# Shaping a nanobody interface with ribosomal protein bS16

The target is bacterial small ribosomal subunit protein bS16: MSVRIRLARHGRRKQPVYRIVVADSRSPRNGRFLEVIGSYNPQNNDEVRLDSGKLDAWVEKGAQPSETVHRLIRKISRPQS

The starting binder is a nanobody (VHH): QWQLVESGGGLVQAGGSLRLSCTASGRTFSDSGMGWYRQTAGNEREWVATIHTPSVIFYADSVKGRFTISRDNAKNTVYLQMNSLKPEDTAVYYCARPKGGIITLRQEYYWGQGTPVTVSS

The site on the target spans a strand from Glu47 to Asp51, a helix carrying Ser52, Leu55, Asp56 and Val59, and a second helix carrying His70, Ile73, Arg74 and Ser77, followed by a loop. The binder's CDR2 lies against the helices, CDR3 runs along the strand, and framework residues meet the loop. Numbering is sequential along each chain and follows no antibody scheme.

All structures and outcomes here come from computation rather than experiment. Each variant is built on the best design so far, called the current lead, and compared with it.

## CDR2 against the helices

Introduced into the starting design, V56P produces a predicted loss in binding. The binder's Val56, in CDR2, grazes target Val59, Pro65, His70 and Ile73. The proline variant cannot be placed reliably on the target, so its contacts are unknown. Proline restricts the backbone and lacks an amide hydrogen, which may distort the loop. Valine stays.

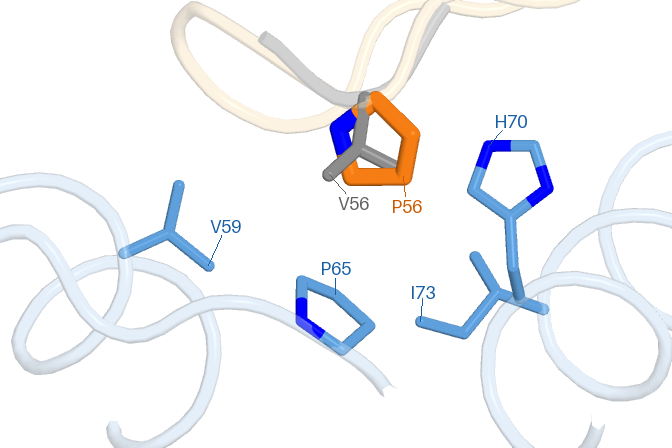
V56P, with the old side chain in gray, the new one in orange, and target Val59, Pro65, His70 and Ile73 in blue. Only one of the repeated predictions is pictured each time, with dashes for its possible hydrogen bonds; the text counts only contacts that most of the models share.

For S30D with T50S, the predicted outcome is a loss of affinity. The binder's Ser30, in CDR1, lightly touches target Asp56, while its Thr50, in CDR2, rests against target Ser77 and hydrogen-bonds to that residue's backbone. This variant also yields no dependable model of the complex. Repulsion between aspartates or removal of threonine's methyl group could be responsible, and neither replacement is kept.

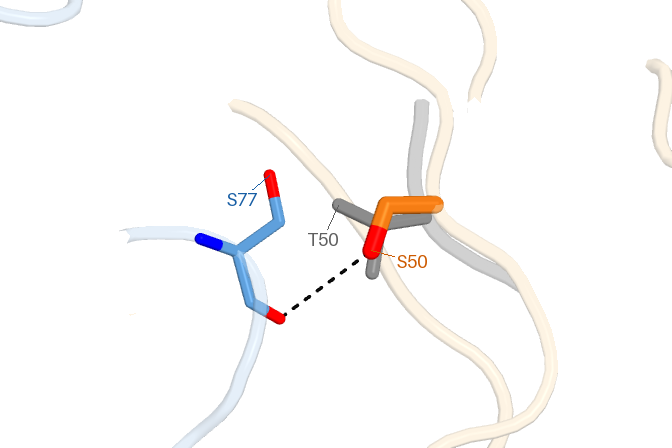
T50S beside target Ser77.

Swap in V56L and the nanobody is predicted to bind more strongly. Where valine only skims the surface, leucine packs against target Leu55, Val59 and Ile73, suggesting that its extra reach suits this hydrophobic patch between the helices. The backbone of binder Tyr59 also gains a hydrogen bond to target Arg74, although binder Arg71 loses its salt bridge to target Asp56. This variant becomes the current lead.

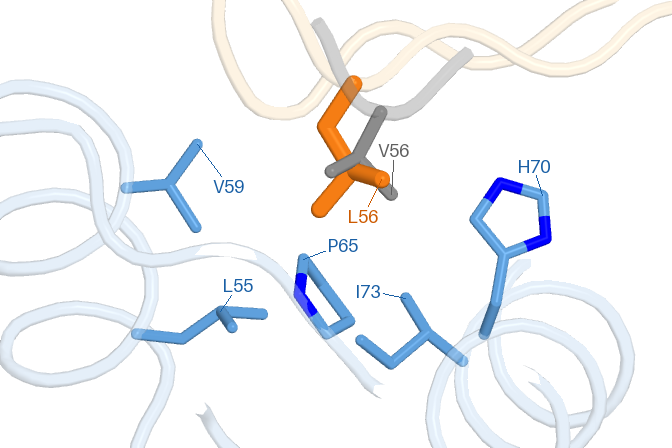
V56L among target Leu55, Val59, Pro65, His70 and Ile73.

## Around target Ser52 and Asp56

Introduced into the current lead, S55V, G101F and I102Q produce a computed loss in binding. Binder position 55, in CDR2, only brushes target Val59 either way. In CDR3, Phe101 preserves glycine's backbone hydrogen bonds to target Ser52, but Gln102 gives up isoleucine's packing against target Arg49 and Asp51. A polar side chain may lie less snugly on the strand, though its effect is not isolated. The lead is unchanged.

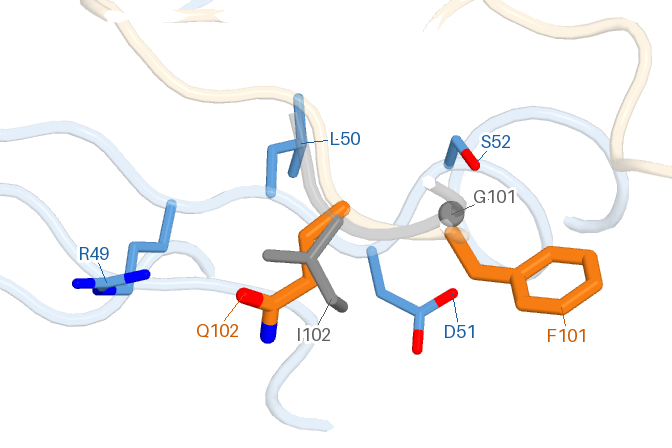
G101F and I102Q along target Arg49, Leu50, Asp51 and Ser52.

For D31N with T53S, the prediction is a gain of affinity. In CDR1, Asp31 has no persistent contact, whereas Asn31 just reaches target Asp56. In CDR2, Ser53 keeps threonine's packing against target Asp56 and Val59 and adds a hydrogen bond to that aspartate, while binder Pro54 takes over the contact with target Glu60. Binder Ser32 also gains a hydrogen bond to the backbone of target Ser52. Both the new bonds and the removal of a negative charge near an acidic surface may help. The pair is carried forward.

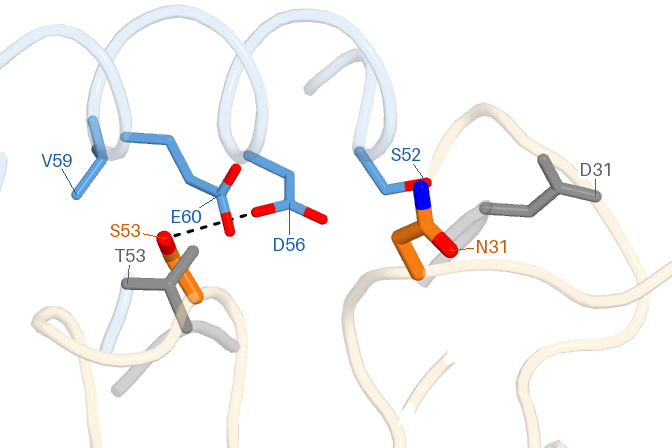
T53S and D31N near target Ser52, Asp56, Val59 and Glu60.

Swap in S53T and Y109L and the design is expected to bind much like the current lead. Restoring threonine removes the hydrogen bonds from binder positions 53 and 32, and Leu109 in CDR3 only grazes target Pro79, where tyrosine packs. The contacts do not explain why this costs so little, and they caution against crediting the previous gain to Ser53 alone. The lead stays.

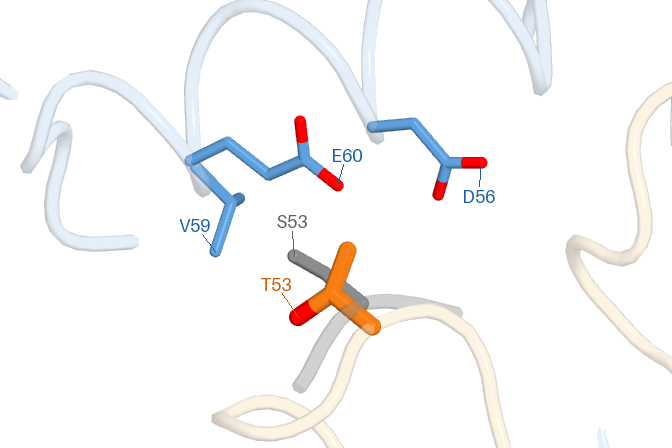
S53T facing target Asp56, Val59 and Glu60.

Introduced into the current lead, S32R produces a large predicted loss in binding. Serine at this CDR1 position fits against target Ser52 and Asp56 and hydrogen-bonds to the backbone of the former. Arginine makes only glancing contact with either, and binder Ser53 loses its hold on target Asp56 and Val59. The long side chain probably disturbs a close fit, despite a charge that complements the aspartate. Serine is retained.

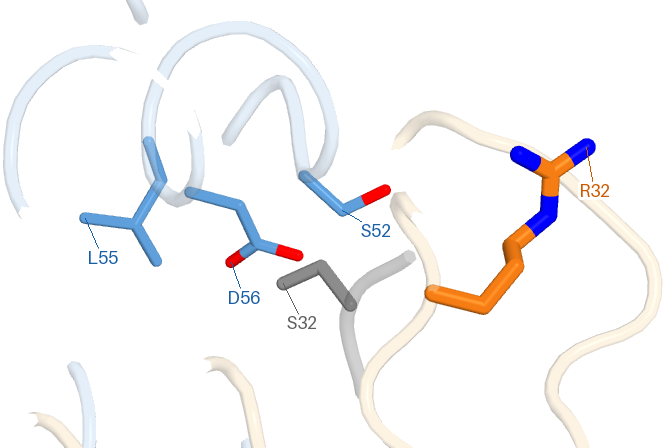
S32R beside target Ser52, Leu55 and Asp56.

## The second helix and the CDR3 flank

For F58D, G101N and I102M together, the computed outcome is a large loss of affinity. The CDR2 residue Phe58 lies across target His70, Ile73 and Arg74. Aspartate forms a salt bridge with the arginine but leaves the other two, and binder Ser53 loses its hydrogen bond to target Asp56. In CDR3, Asn101 and Met102 preserve their predecessors' contacts. Suspicion therefore falls on the missing ring, although the three replacements are not separated. None is kept.

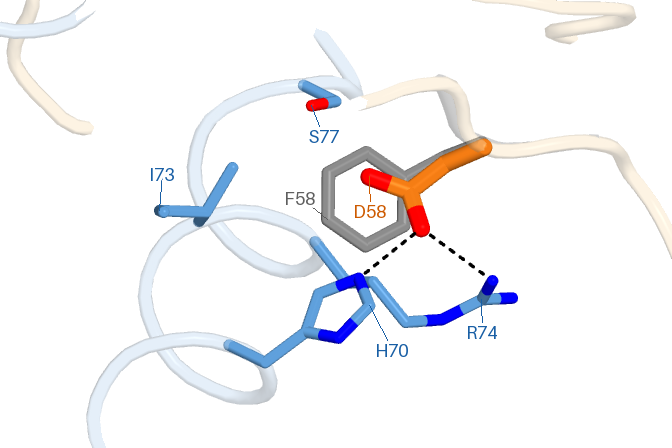
F58D against target His70, Ile73, Arg74 and Ser77.

Swap in N31T, L105A and Q107S and the design ends up a stronger predicted binder. In CDR1, Thr31 drops asparagine's faint contact with target Asp56. In CDR3, Leu105 packs against target Lys75 and Ile76, whereas alanine lightly touches target Val48, Ile76 and the loop from Arg78 to Gln80. Binder position 107 has no lasting contact before or after. These contacts offer no clear reason for the gain. All three replacements enter the current lead.

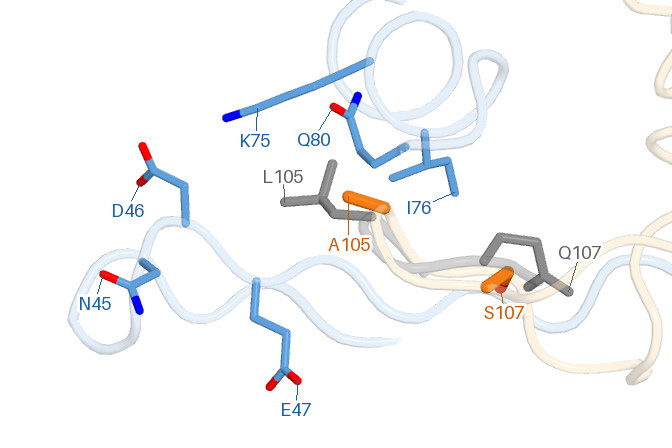
L105A and Q107S with target Asn45, Asp46, Glu47, Lys75, Ile76 and Gln80.

Introduced into this lead, A105T, R106K and Y109L produce no net change in modelled binding. Among these CDR3 residues, Thr105 adds backbone hydrogen bonds with target Val48 and Gln80, while Lys106 loses arginine's salt bridge to target Glu47. Binder Leu109 still packs against target Pro79, but framework Tyr37 no longer does. The gains and losses may cancel, and the variant is set aside.

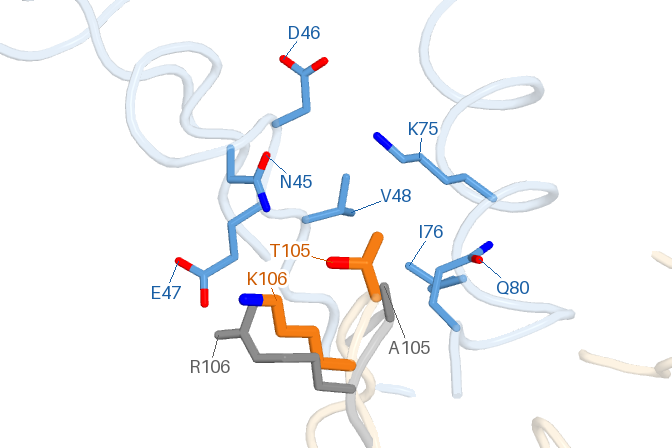
A105T and R106K near target Glu47, Val48, Lys75, Ile76 and Gln80.

## The rim and centre of the site

For S30G, the predicted outcome is essentially no change in affinity. The binder's Ser30 makes only a marginal contact with target Asp56, and glycine makes no steady one. The serine side chain seems to contribute little at this edge of CDR1, though it remains in the lead.

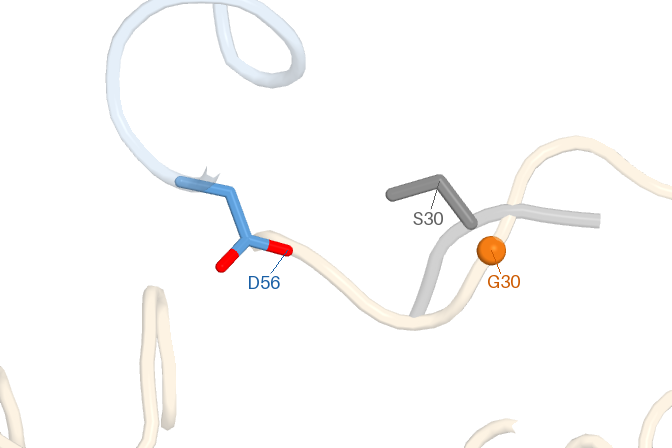
S30G next to target Asp56.

Swap in H52F and predicted binding stays about level with the current lead. The CDR2 histidine packs against target Leu55 and Ile73 and hydrogen-bonds to target Ser77. Phenylalanine cannot form that bond but packs against all three, suggesting that a ring filling the space can serve with or without it. Histidine stays.

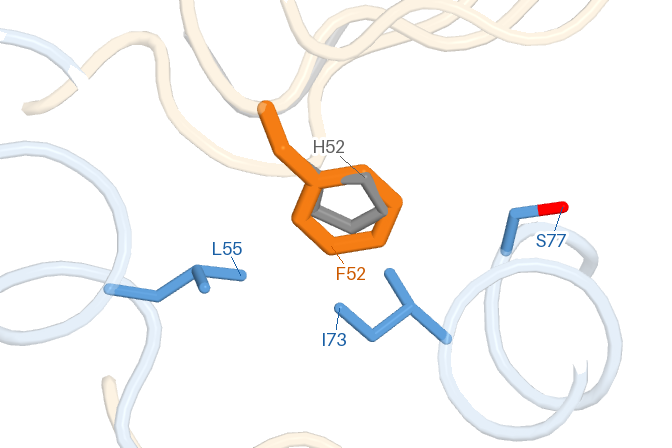
H52F among target Leu55, Ile73 and Ser77.

Introduced into the current lead, A105K produces no net change in computed binding. In place of alanine's light contacts, lysine hydrogen-bonds to the backbone of target Asn45 and meets target Gln80 through both packing and a backbone hydrogen bond. Ordering a flexible side chain and displacing water may cost as much as these contacts return. Alanine is kept.

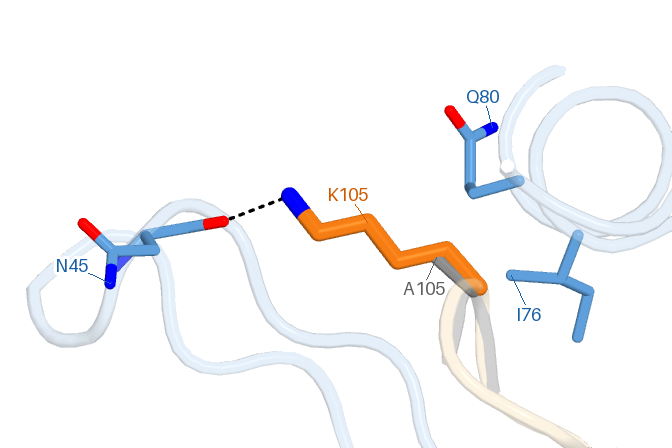
A105K with target Asn45, Ile76 and Gln80.

## Along target His70 to Ser77

For T50F with I103Y, the prediction is a loss of affinity. In CDR2, Phe50 still touches target Ser77 but lacks the hydroxyl that bonds to its backbone. In CDR3, Tyr103 retains isoleucine's backbone pairing with target Leu50 and its packing against target Ser52 and Ile76. Binder Ser32, however, loses its contacts with target Ser52 and Asp56. Either bulky ring might shift how the nanobody sits, and neither is adopted.

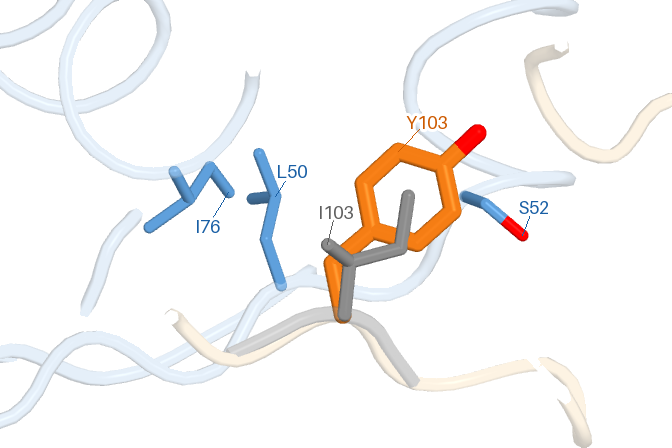
I103Y beside target Leu50, Ser52 and Ile76.

Swap in S32R and F58H and the design ends up a weaker predicted binder. This time binder Arg32 forms a salt bridge with target Asp56, while giving up serine's hydrogen bond. Binder His58 keeps the packing against target Ile73 and Arg74 and meets target His70 through a hydrogen bond instead. Elsewhere, binder Thr50 and His52 lose their hydrogen bonds to target Ser77, as does binder Ser53 to target Asp56. The new polar contacts apparently fail to repay this disruption, so the lead stands.

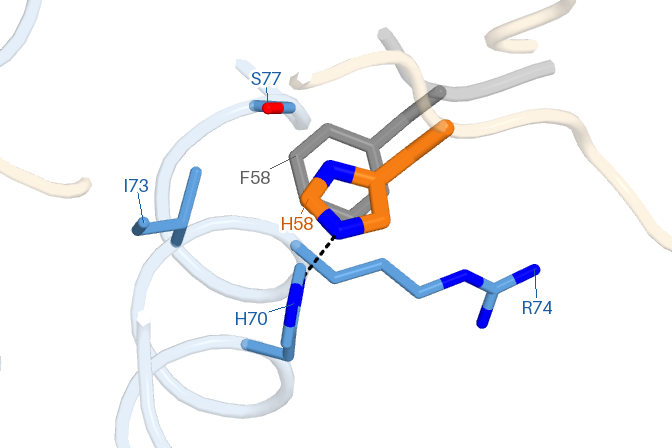
F58H facing target His70, Ile73, Arg74 and Ser77.

Introduced alone into the current lead, F58I produces a predicted loss in binding. Isoleucine retains contact with target Ile73 and Arg74 but no longer reaches target His70. Hydrophobic character alone therefore seems insufficient: the broad, flat ring covers a stretch of helix that the branched side chain cannot. Phenylalanine remains.

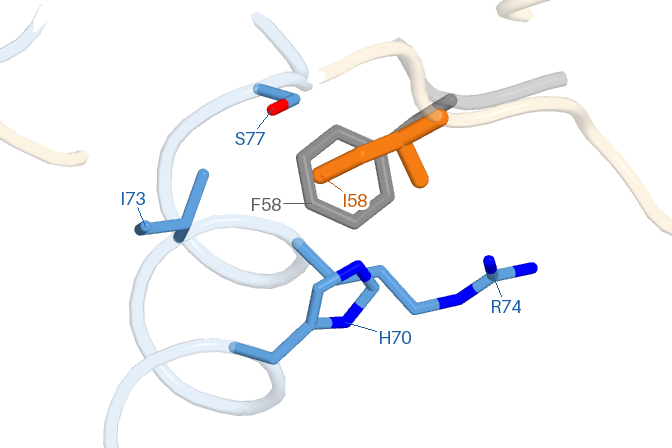
F58I beside target His70, Ile73, Arg74 and Ser77.

For F58L, A105P and R106L together, the computed outcome is a large loss of affinity. Like isoleucine, binder Leu58 misses target His70. In CDR3, Pro105 settles against target Ile76, while Leu106 forfeits the salt bridge to target Glu47. Binder Asp61 gains a salt bridge to target Arg74, but binder Ser53 loses its hydrogen bond to target Asp56. Several losses plausibly add up, and the variant is not carried forward.

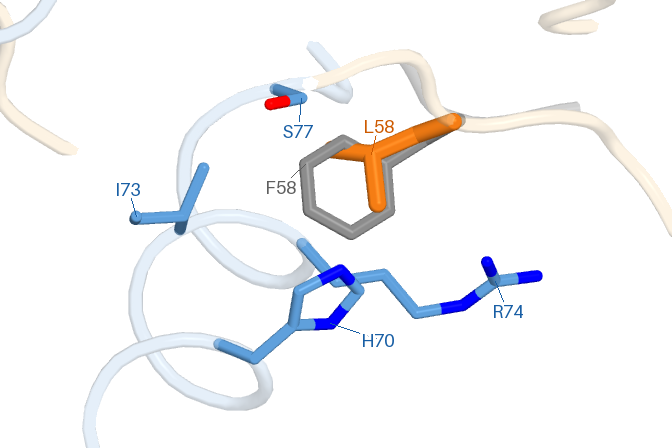
F58L with target His70, Ile73, Arg74 and Ser77.

## The interface as a whole

The best design overall carries D31T, T53S, V56L, L105A and Q107S relative to the start. Its interface is modelled with confidence, and it is predicted to bind far better than the starting nanobody.

Its sequence is: QWQLVESGGGLVQAGGSLRLSCTASGRTFSTSGMGWYRQTAGNEREWVATIHSPSLIFYADSVKGRFTISRDNAKNTVYLQMNSLKPEDTAVYYCARPKGGIITARSEYYWGQGTPVTVSS

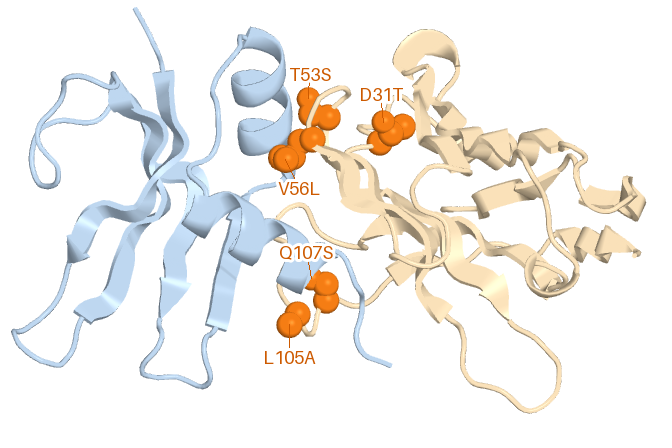
The final complex, with the target in pale blue, the binder in pale orange, and side chains that differ from the start as orange spheres.

The predictions favor a binder that covers the target's helices with well-fitted CDR2 side chains. The clearest evidence is for leucine at binder position 56, reaching target Leu55, Val59 and Ile73, and phenylalanine at 58, spanning target His70, Ile73 and Arg74. Either histidine or phenylalanine serves at binder position 52.

Around that core, the favored design uses small hydroxyl-bearing residues: Ser32 against target Ser52, Thr50 against target Ser77, and Ser53 against target Asp56, although threonine appears tolerable at 53. Its CDR3 pairs with target Ser52 and Leu50 through the backbone at positions 101 and 103, lays Ile102 on the strand, and offers Arg106 to target Glu47. Aromatic framework residues cover target Arg78 and Pro79. Binder positions 30 and 105 are more permissive, with alanine and lysine faring alike at 105.

The predictions argue against proline at binder position 56, arginine at 32, and giving up phenylalanine at 58. Less certainly, because they appear only in combinations, they also disfavor glutamine at 102 and large rings at 50 and 103. An added salt bridge or hydrogen bond is not expected to improve affinity here if it comes at the expense of the surrounding fit.